Edits to a nanobody designed against Paenibacillus acyl carrier protein

The target is an acyl carrier protein from Paenibacillus, or possibly one domain of it. The site is largely helical, with a hydrophobic patch bordered by acidic residues.

Target sequence: MELSKENIKQLISNVIEVTGEEGADTPLVIGDDVPLDTLGLDSMSFIRLILAIEQAFGIEFADEALMMENFETVNKIVEHVAKVTMVQPSP

Starting nanobody: QVQLQESGGGLVQAGGSLRLSCAASGSTPRLWIMGWYRQAPGKQRELVAHSILRLMTEYADSVKGRFTISRDNAKNTVYLQMNSLKPEDTAVYYCNAQSFTARGIEGSYWGQGTQVTVSS

Predicted structure:
Amino acid sequence: MELSKENIKQLISNVIEVTGEEGADTPLVIGDDVPLDTLGLDSMSFIRLILAIEQAFGIEFADEALMMENFETVNKIVEHVAKVTMVQPSP
Amino acid sequence: QVQLQESGGGLVQAGGSLRLSCAASGSTPRLWIMGWYRQAPGKQRELVAHSILRLMTEYADSVKGRFTISRDNAKNTVYLQMNSLKPEDTAVYYCNAQSFTARGIEGSYWGQGTQVTVSS
């Protein structure tokens, strides 16, 4: 998968859609610096998101890097994945 | 095969403290969740505390402010510091660890349990 804010937002939307499908009448708008826990993601949703990122980019995060400040926002996720993959993100 | 070994249980007076330890060994996948459940005689097993990697911790309301979960990933070990113990904390305490893949739960592992008895 190409590393971009849009693709990361798509992965987040997929996780939210699975967990909130019964109440998902309004399209979710995800800001680049909005803390993801304010969007209703619980601990299981964060696990699913991290696993989806690992699968999509073919990576495995180091255990010490699995902390909330690395996955707090879209921008932080993109920055962290770019660092792990050594790939510059697309705008 | 993941094996969980609990230690640190025992008899303590009300108001006292205990620290439980649980070490994971064997061919361990990434243990996303490590934590503690407890079961008193005639009761259902209940969650005490979870550590979800370094992302978050969750506690039962009955133990908040008294118990602290911590985790040493280098040792694959989780700890439960239990302070201000009450007789109602008397139970067998079980360590639990869970692993996941993109397809869902890969495994759920349990220790043998350690008895905690709080006398009045």

Structures and binding effects alike are computational predictions, not measurements. Numbering is sequential along each chain rather than by an antibody scheme. Each mutant is compared with the parent sequence, the best design so far, and its edits are retained only where stated. Edited residues always belong to the binder, and their contact partners to the target.

1. Trp32Val, Leu55Phe, Met56Asn and Ala102Ile span all three CDR loops. Trp32 lies against target Ile47, Ile50, Leu51 and Leu66, Leu55 against Ile50, Leu66, Met67 and Met68, and Met56 against Ser43, while Ala102 grazes Leu51 and Gln55. This combination tends to worsen predicted binding. No reliable pose emerges. Lost hydrophobic packing is a plausible cause, though no single edit can be blamed.

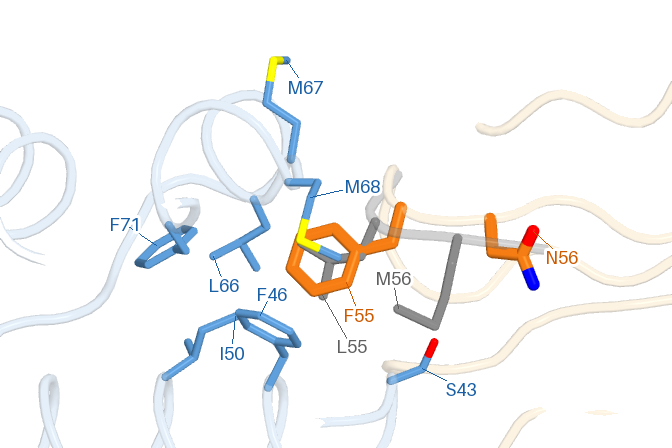
Leu55Phe and Met56Asn near target Ser43, Leu66 and Met67, with old side chains gray, new ones orange and target residues blue. The close-ups each come from a single predicted structure, whose polar contacts are dashed; only those that persist from model to model count as bonds in the text.

2. Arg30Tyr is paired with Phe100Leu. Arg30 in CDR1 forms salt bridges with target Glu54, Glu60 and Asp63, hydrogen-bonds to the Phe61 backbone and touches Leu66. Phe100 in CDR3 covers Met44 and Ile47. The predicted outcome is a destabilized complex. The binder cannot be placed confidently, perhaps because both charge pairing and aromatic packing are removed.

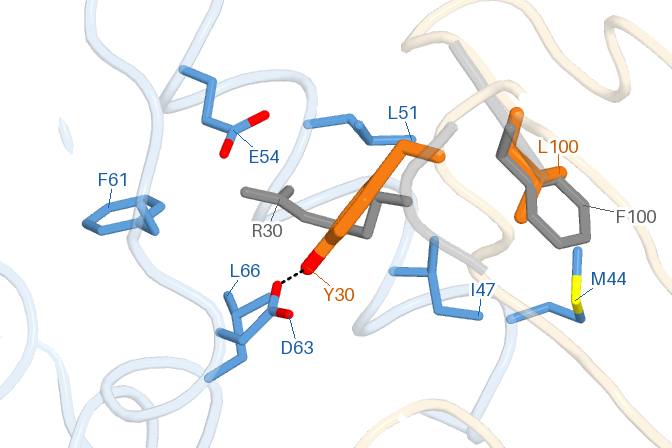
Arg30Tyr and Phe100Leu with target Met44, Ile47, Glu54 and Asp63.

3. Arg30Tyr alone replaces the arginine facing those three carboxylates. Computationally, this mutant binds unfavorably compared with the parent sequence. Its pose is again uncertain despite retaining Phe100, which suggests that a neutral ring cannot substitute for the positive charge.

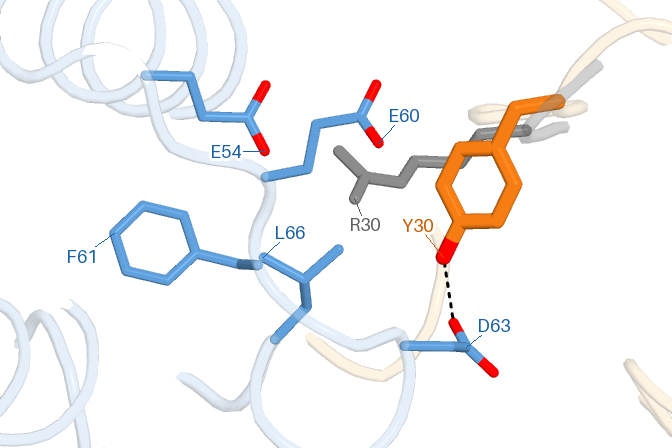
Arg30Tyr beside target Glu54, Glu60 and Asp63.

4. Leu53Ser and Arg54Leu in CDR2 accompany Ser99Thr and Arg103Ser in CDR3. Leu53 touches target Leu66 and Arg54 touches Met67, while the other two lack steady contacts. The mutant is predicted to be a better binder and becomes the parent sequence. Ser53 still meets Leu66, Leu54 rests on Glu64 and Met67, and binder Asn73 reaches Asp63. Leu54 and Leu55 both gain backbone-to-backbone hydrogen bonds with Leu66, which may explain the improvement, although no edit is isolated.

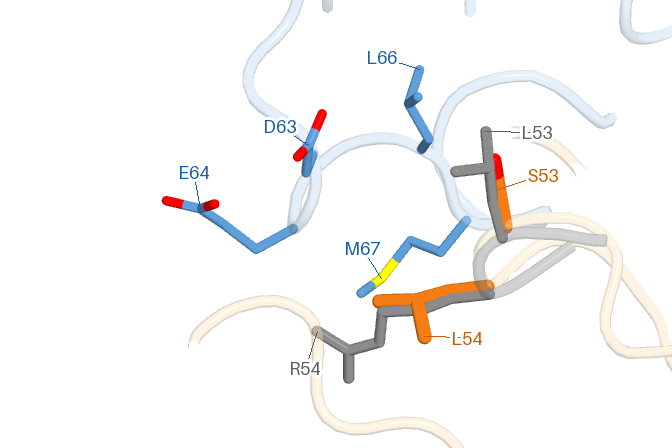
Arg54Leu and Leu53Ser with target Glu64, Leu66 and Met67.

5. Thr28Asn alters a CDR1 residue with no persistent target contact. With this edit, modelled binding would probably be compromised. Asn28 makes no steady contact either, but binder Ile33 loses target Ile47, hinting at an indirect effect on loop shape.

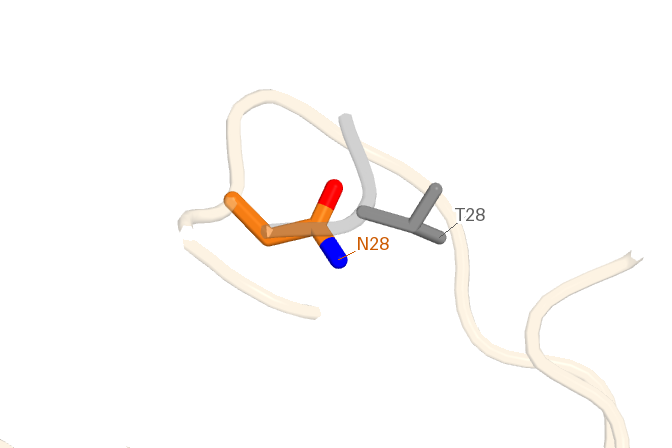
Thr28Asn, with no target residue close enough to draw.

6. Pro29Ile, Leu54Arg, Glu58Lys and Gly107Tyr come together. Leu54 contacts target Glu64, Leu66 and Met67, Glu58 hydrogen-bonds to Ser43, and the other two have no steady partners. This set tends to weaken predicted binding. In a shifted pose, Arg54 forms a salt bridge with Glu64, but the Leu66 backbone bond, the Ser43 bond and the bridge from binder Arg30 to Asp63 disappear. These losses may outweigh the new charge pair.

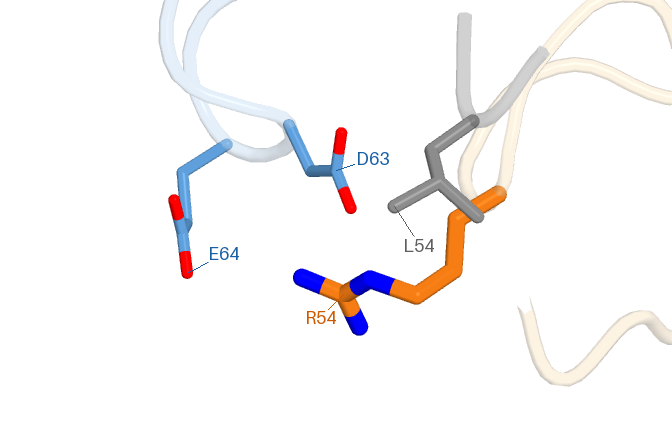
Leu54Arg near target Asp63 and Glu64, with the old binder laid onto the new pose.

7. Leu54Tyr replaces a leucine that lies on target Glu64 and Met67 and bonds to the Leu66 backbone. The computed outcome is a complex of about the same stability. Tyr54 preserves all three contacts, as might be expected if the backbone matters more here than the side chain.

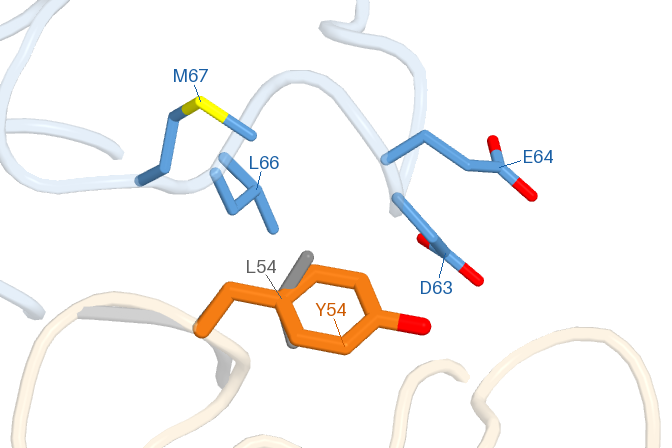
Leu54Tyr with target Glu64, Leu66 and Met67.

8. Ser53Met lengthens a side chain touching target Leu66. Computationally, the mutant binds more favorably than the parent sequence, and the edit is kept. Met53 also touches Leu66, while binder Leu54 loses Glu64, so the contacts do not explain the gain.

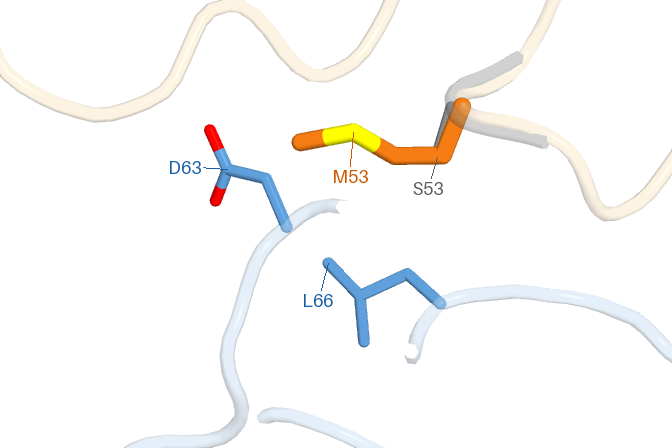
Ser53Met near target Asp63 and Leu66.

9. Arg30Pro, Trp32Tyr, Ile33His and Leu54Ala chiefly alter CDR1. Here Arg30 pairs with target Glu54 and touches Asp63, Trp32 covers the hydrophobic patch, Ile33 meets Ile47, and Leu54 contacts Leu66 and Met67. The mutant is expected to be a far poorer binder. It has no dependable pose. Lost charge, a proline-constrained backbone and more polar groups facing the patch could all contribute.

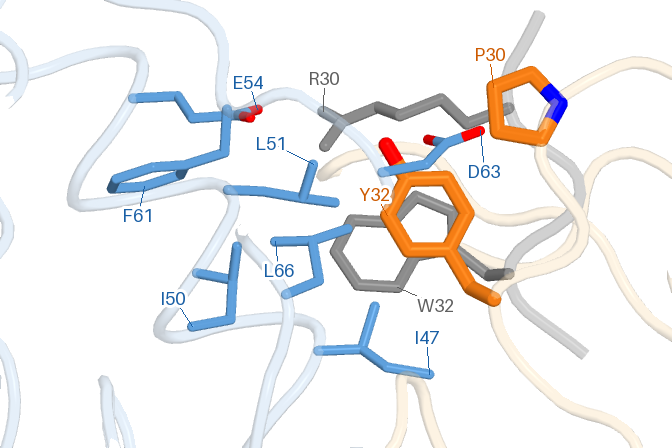
Trp32Tyr and Arg30Pro with target Ile47, Leu51, Glu54 and Asp63.

10. Leu54Arg alone changes the residue that bonds to the target Leu66 backbone and rests on Met67. With this edit, predicted binding would be essentially untouched. Arg54 keeps both interactions, again suggesting tolerance of different side chains while the backbone stays in place.

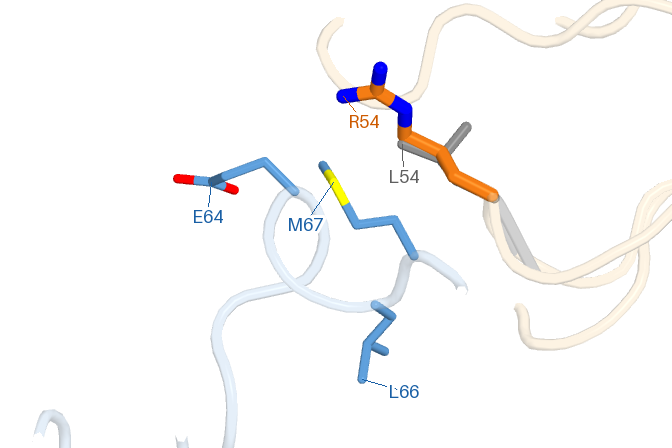
Leu54Arg beside target Glu64, Leu66 and Met67.

11. Pro29Ile is combined with Ala102Val. Pro29 has no steady partner, and Ala102 only brushes target Leu51 and Gln55. This pair tends to improve predicted binding and is carried forward. Ile29 remains without steady contact, whereas Val102 sits against Leu51 and Ala52 and makes a backbone hydrogen bond to Arg48. The pose shifts: binder Trp32 leaves Ile47, Ile50 and Leu51, Leu31 takes over the latter two, and Met53 reaches Phe46. Fuller packing along the helix may be responsible, but either edit could drive it.

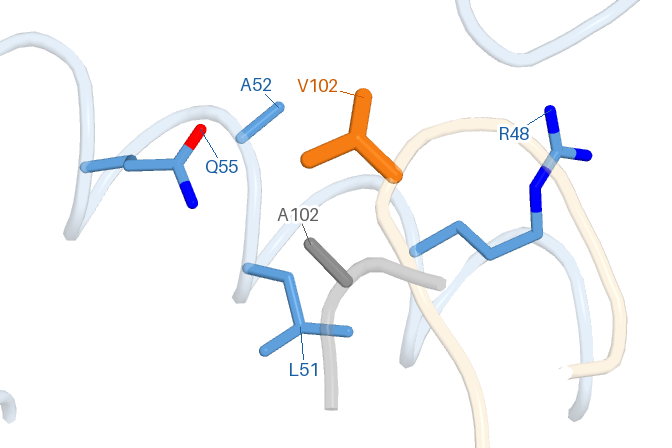
Ala102Val with target Arg48, Leu51 and Ala52.

12. Thr28Gly accompanies Met53Ser. Thr28 lacks steady contacts, while Met53 now lies against target Phe46, Ile47 and Leu66. The predicted outcome is a stabilized complex, and both edits are kept. Ser53 hydrogen-bonds to the Leu66 backbone, binder Ile33 gains Ser43 and Met44, and Glu58 bonds to Ser43. A small hydroxyl side chain may suit the shifted pose, although methionine is favored in the earlier one. Glycine's flexibility could also help.

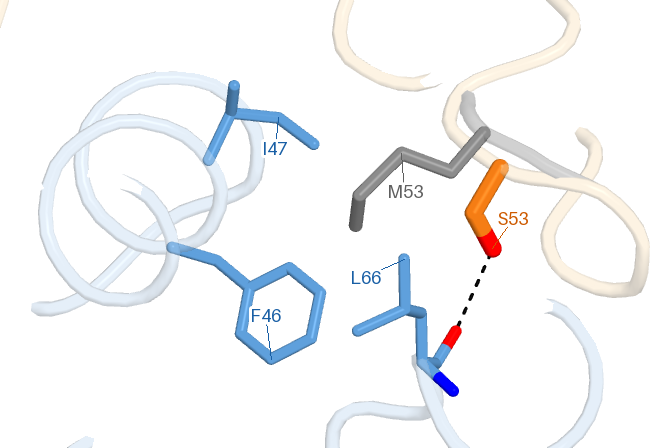
Met53Ser near target Phe46, Ile47 and Leu66.

13. Leu31Tyr replaces the CDR1 leucine covering target Ile50 and Leu51. Computationally, the mutant binds less favorably than the parent sequence. Tyr31 keeps Leu51 and hydrogen-bonds to Glu54 but leaves Ile50, and binder Glu58 loses its Ser43 bond. The new polar contact apparently does not repay these losses.

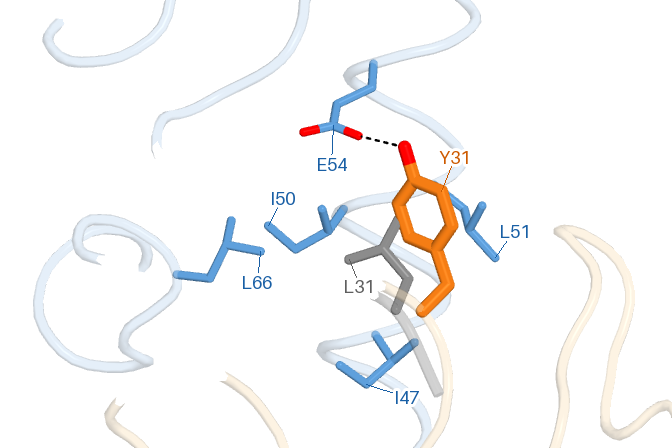
Leu31Tyr with target Ile50, Leu51 and Glu54.

14. Met56Phe is paired with Phe100Leu. Met56 lies among target Phe46, Met67 and Met68, and Phe100 against Met44, Ile47 and Arg48. The mutant is predicted to be a much poorer binder. Phe56 trades Met67 for Ser43, Leu100 loses Arg48, binder Ile33 loses Ser43 and Ile47, and Arg30 no longer bridges to Asp63. A rigid ring at 56 and a smaller group at 100 may unsettle the fit, but their effects cannot be separated.

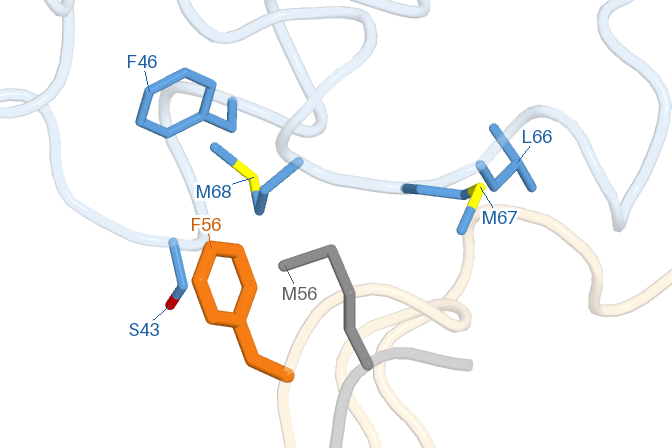
Met56Phe among target Phe46, Met67 and Met68.

15. Arg30Lys comes with Leu54Met. Arg30 bridges to target Glu54, Glu60 and Asp63 and bonds to the Phe61 backbone, while Leu54 now touches Asp63 and Glu64. With these edits, modelled binding would probably be severely compromised. Lys30 keeps these polar interactions except the Asp63 bridge, Met54 loses Glu64, and binder Ile33, Leu55 and Met56 also shed contacts. Arginine's broad guanidinium group may span the acidic cluster better than lysine's amine, though Leu54Met could share the blame.

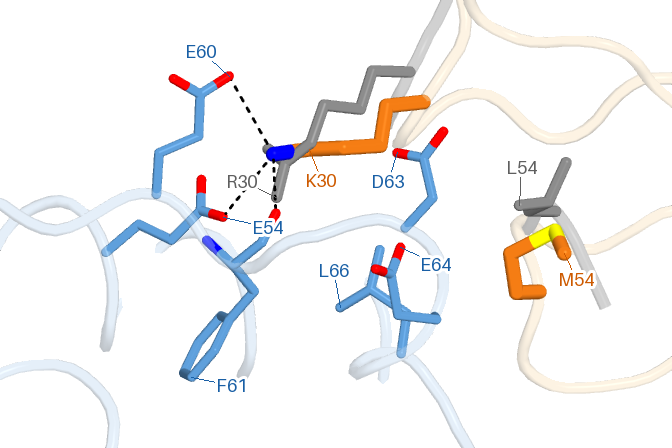
Arg30Lys and Leu54Met with target Glu54, Glu60, Asp63 and Glu64.

16. Ser53Pro, Leu54Arg, Val102Ala and Gly107Tyr are combined. Ser53 bonds to target Leu66, Leu54 touches Asp63 and Glu64, Val102 engages Arg48, Leu51 and Ala52, and Gly107 has no steady partner. This set tends to worsen predicted binding greatly. The pose is unresolved. Proline cannot donate a hydrogen bond and alanine offers less packing surface, so either may contribute.

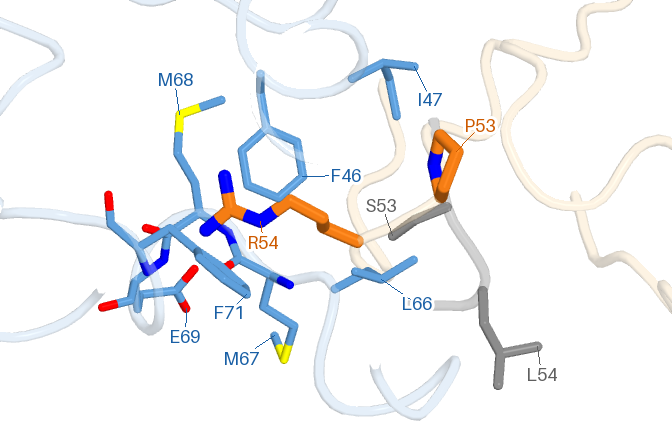
Leu54Arg and Ser53Pro near target Phe46, Leu66 and Met67, with the mutant laid onto the earlier design's pose.

17. Ser53Ile, Leu54Gly, Glu58Asp and Ser103Tyr are made together. Ser53 and Glu58 hydrogen-bond to target Leu66 and Ser43 respectively, Leu54 meets Asp63 and Glu64, and Ser103 grazes Val18 and Arg48. The computed outcome is a less stable complex. Ile53 reaches Phe46 and Ile47, but both hydrogen bonds vanish, and Gly54 and Tyr103 only skim the target. Losing those bonds is a plausible cause, with aspartate perhaps too short to reach Ser43.

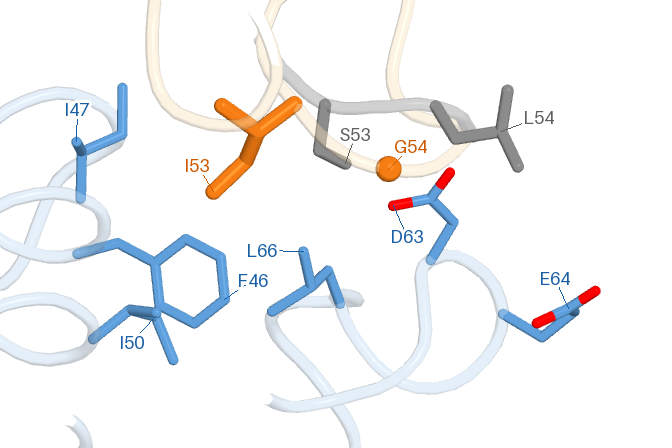
Ser53Ile and Leu54Gly with target Phe46, Ile47, Asp63 and Leu66.

The best design is mutant 12, which has a confidently modelled interface and is predicted to bind far better than the start. Its net edits are Thr28Gly, Pro29Ile, Leu53Ser, Arg54Leu, Ser99Thr, Ala102Val and Arg103Ser.

Final sequence: QVQLQESGGGLVQAGGSLRLSCAASGSGIRLWIMGWYRQAPGKQRELVAHSISLLMTEYADSVKGRFTISRDNAKNTVYLQMNSLKPEDTAVYYCNAQTFTVSGIEGSYWGQGTQVTVSS

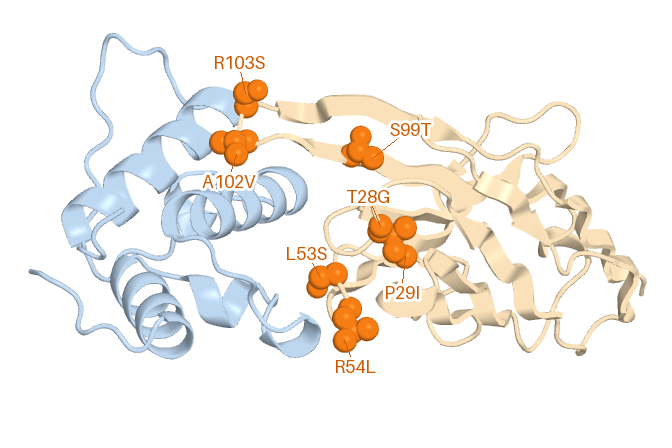
The final complex, with the target pale blue, the binder pale orange and side chains that differ from the start as orange spheres.

The predictions favor arginine at binder position 30, facing target Glu54, Glu60 and Asp63. They also favor hydrophobic cover of the target helix from Ser43 to Ala52, supplied by binder Leu31, Ile33, Ile52, Phe100, Val102 and Ile105, with Leu55 and Met56 around target Met67. In the final pose, binder Ser53 and Glu58 add hydrogen bonds to the Leu66 backbone and Ser43. Position 54 accepts leucine, tyrosine or arginine, at least in the earlier pose. The predictions disfavor tyrosine at 30 or 31 and asparagine at 28. On the evidence of combined edits only, they also argue against lysine at 30, proline at 30 or 53, and replacing Met56, Glu58 or Phe100.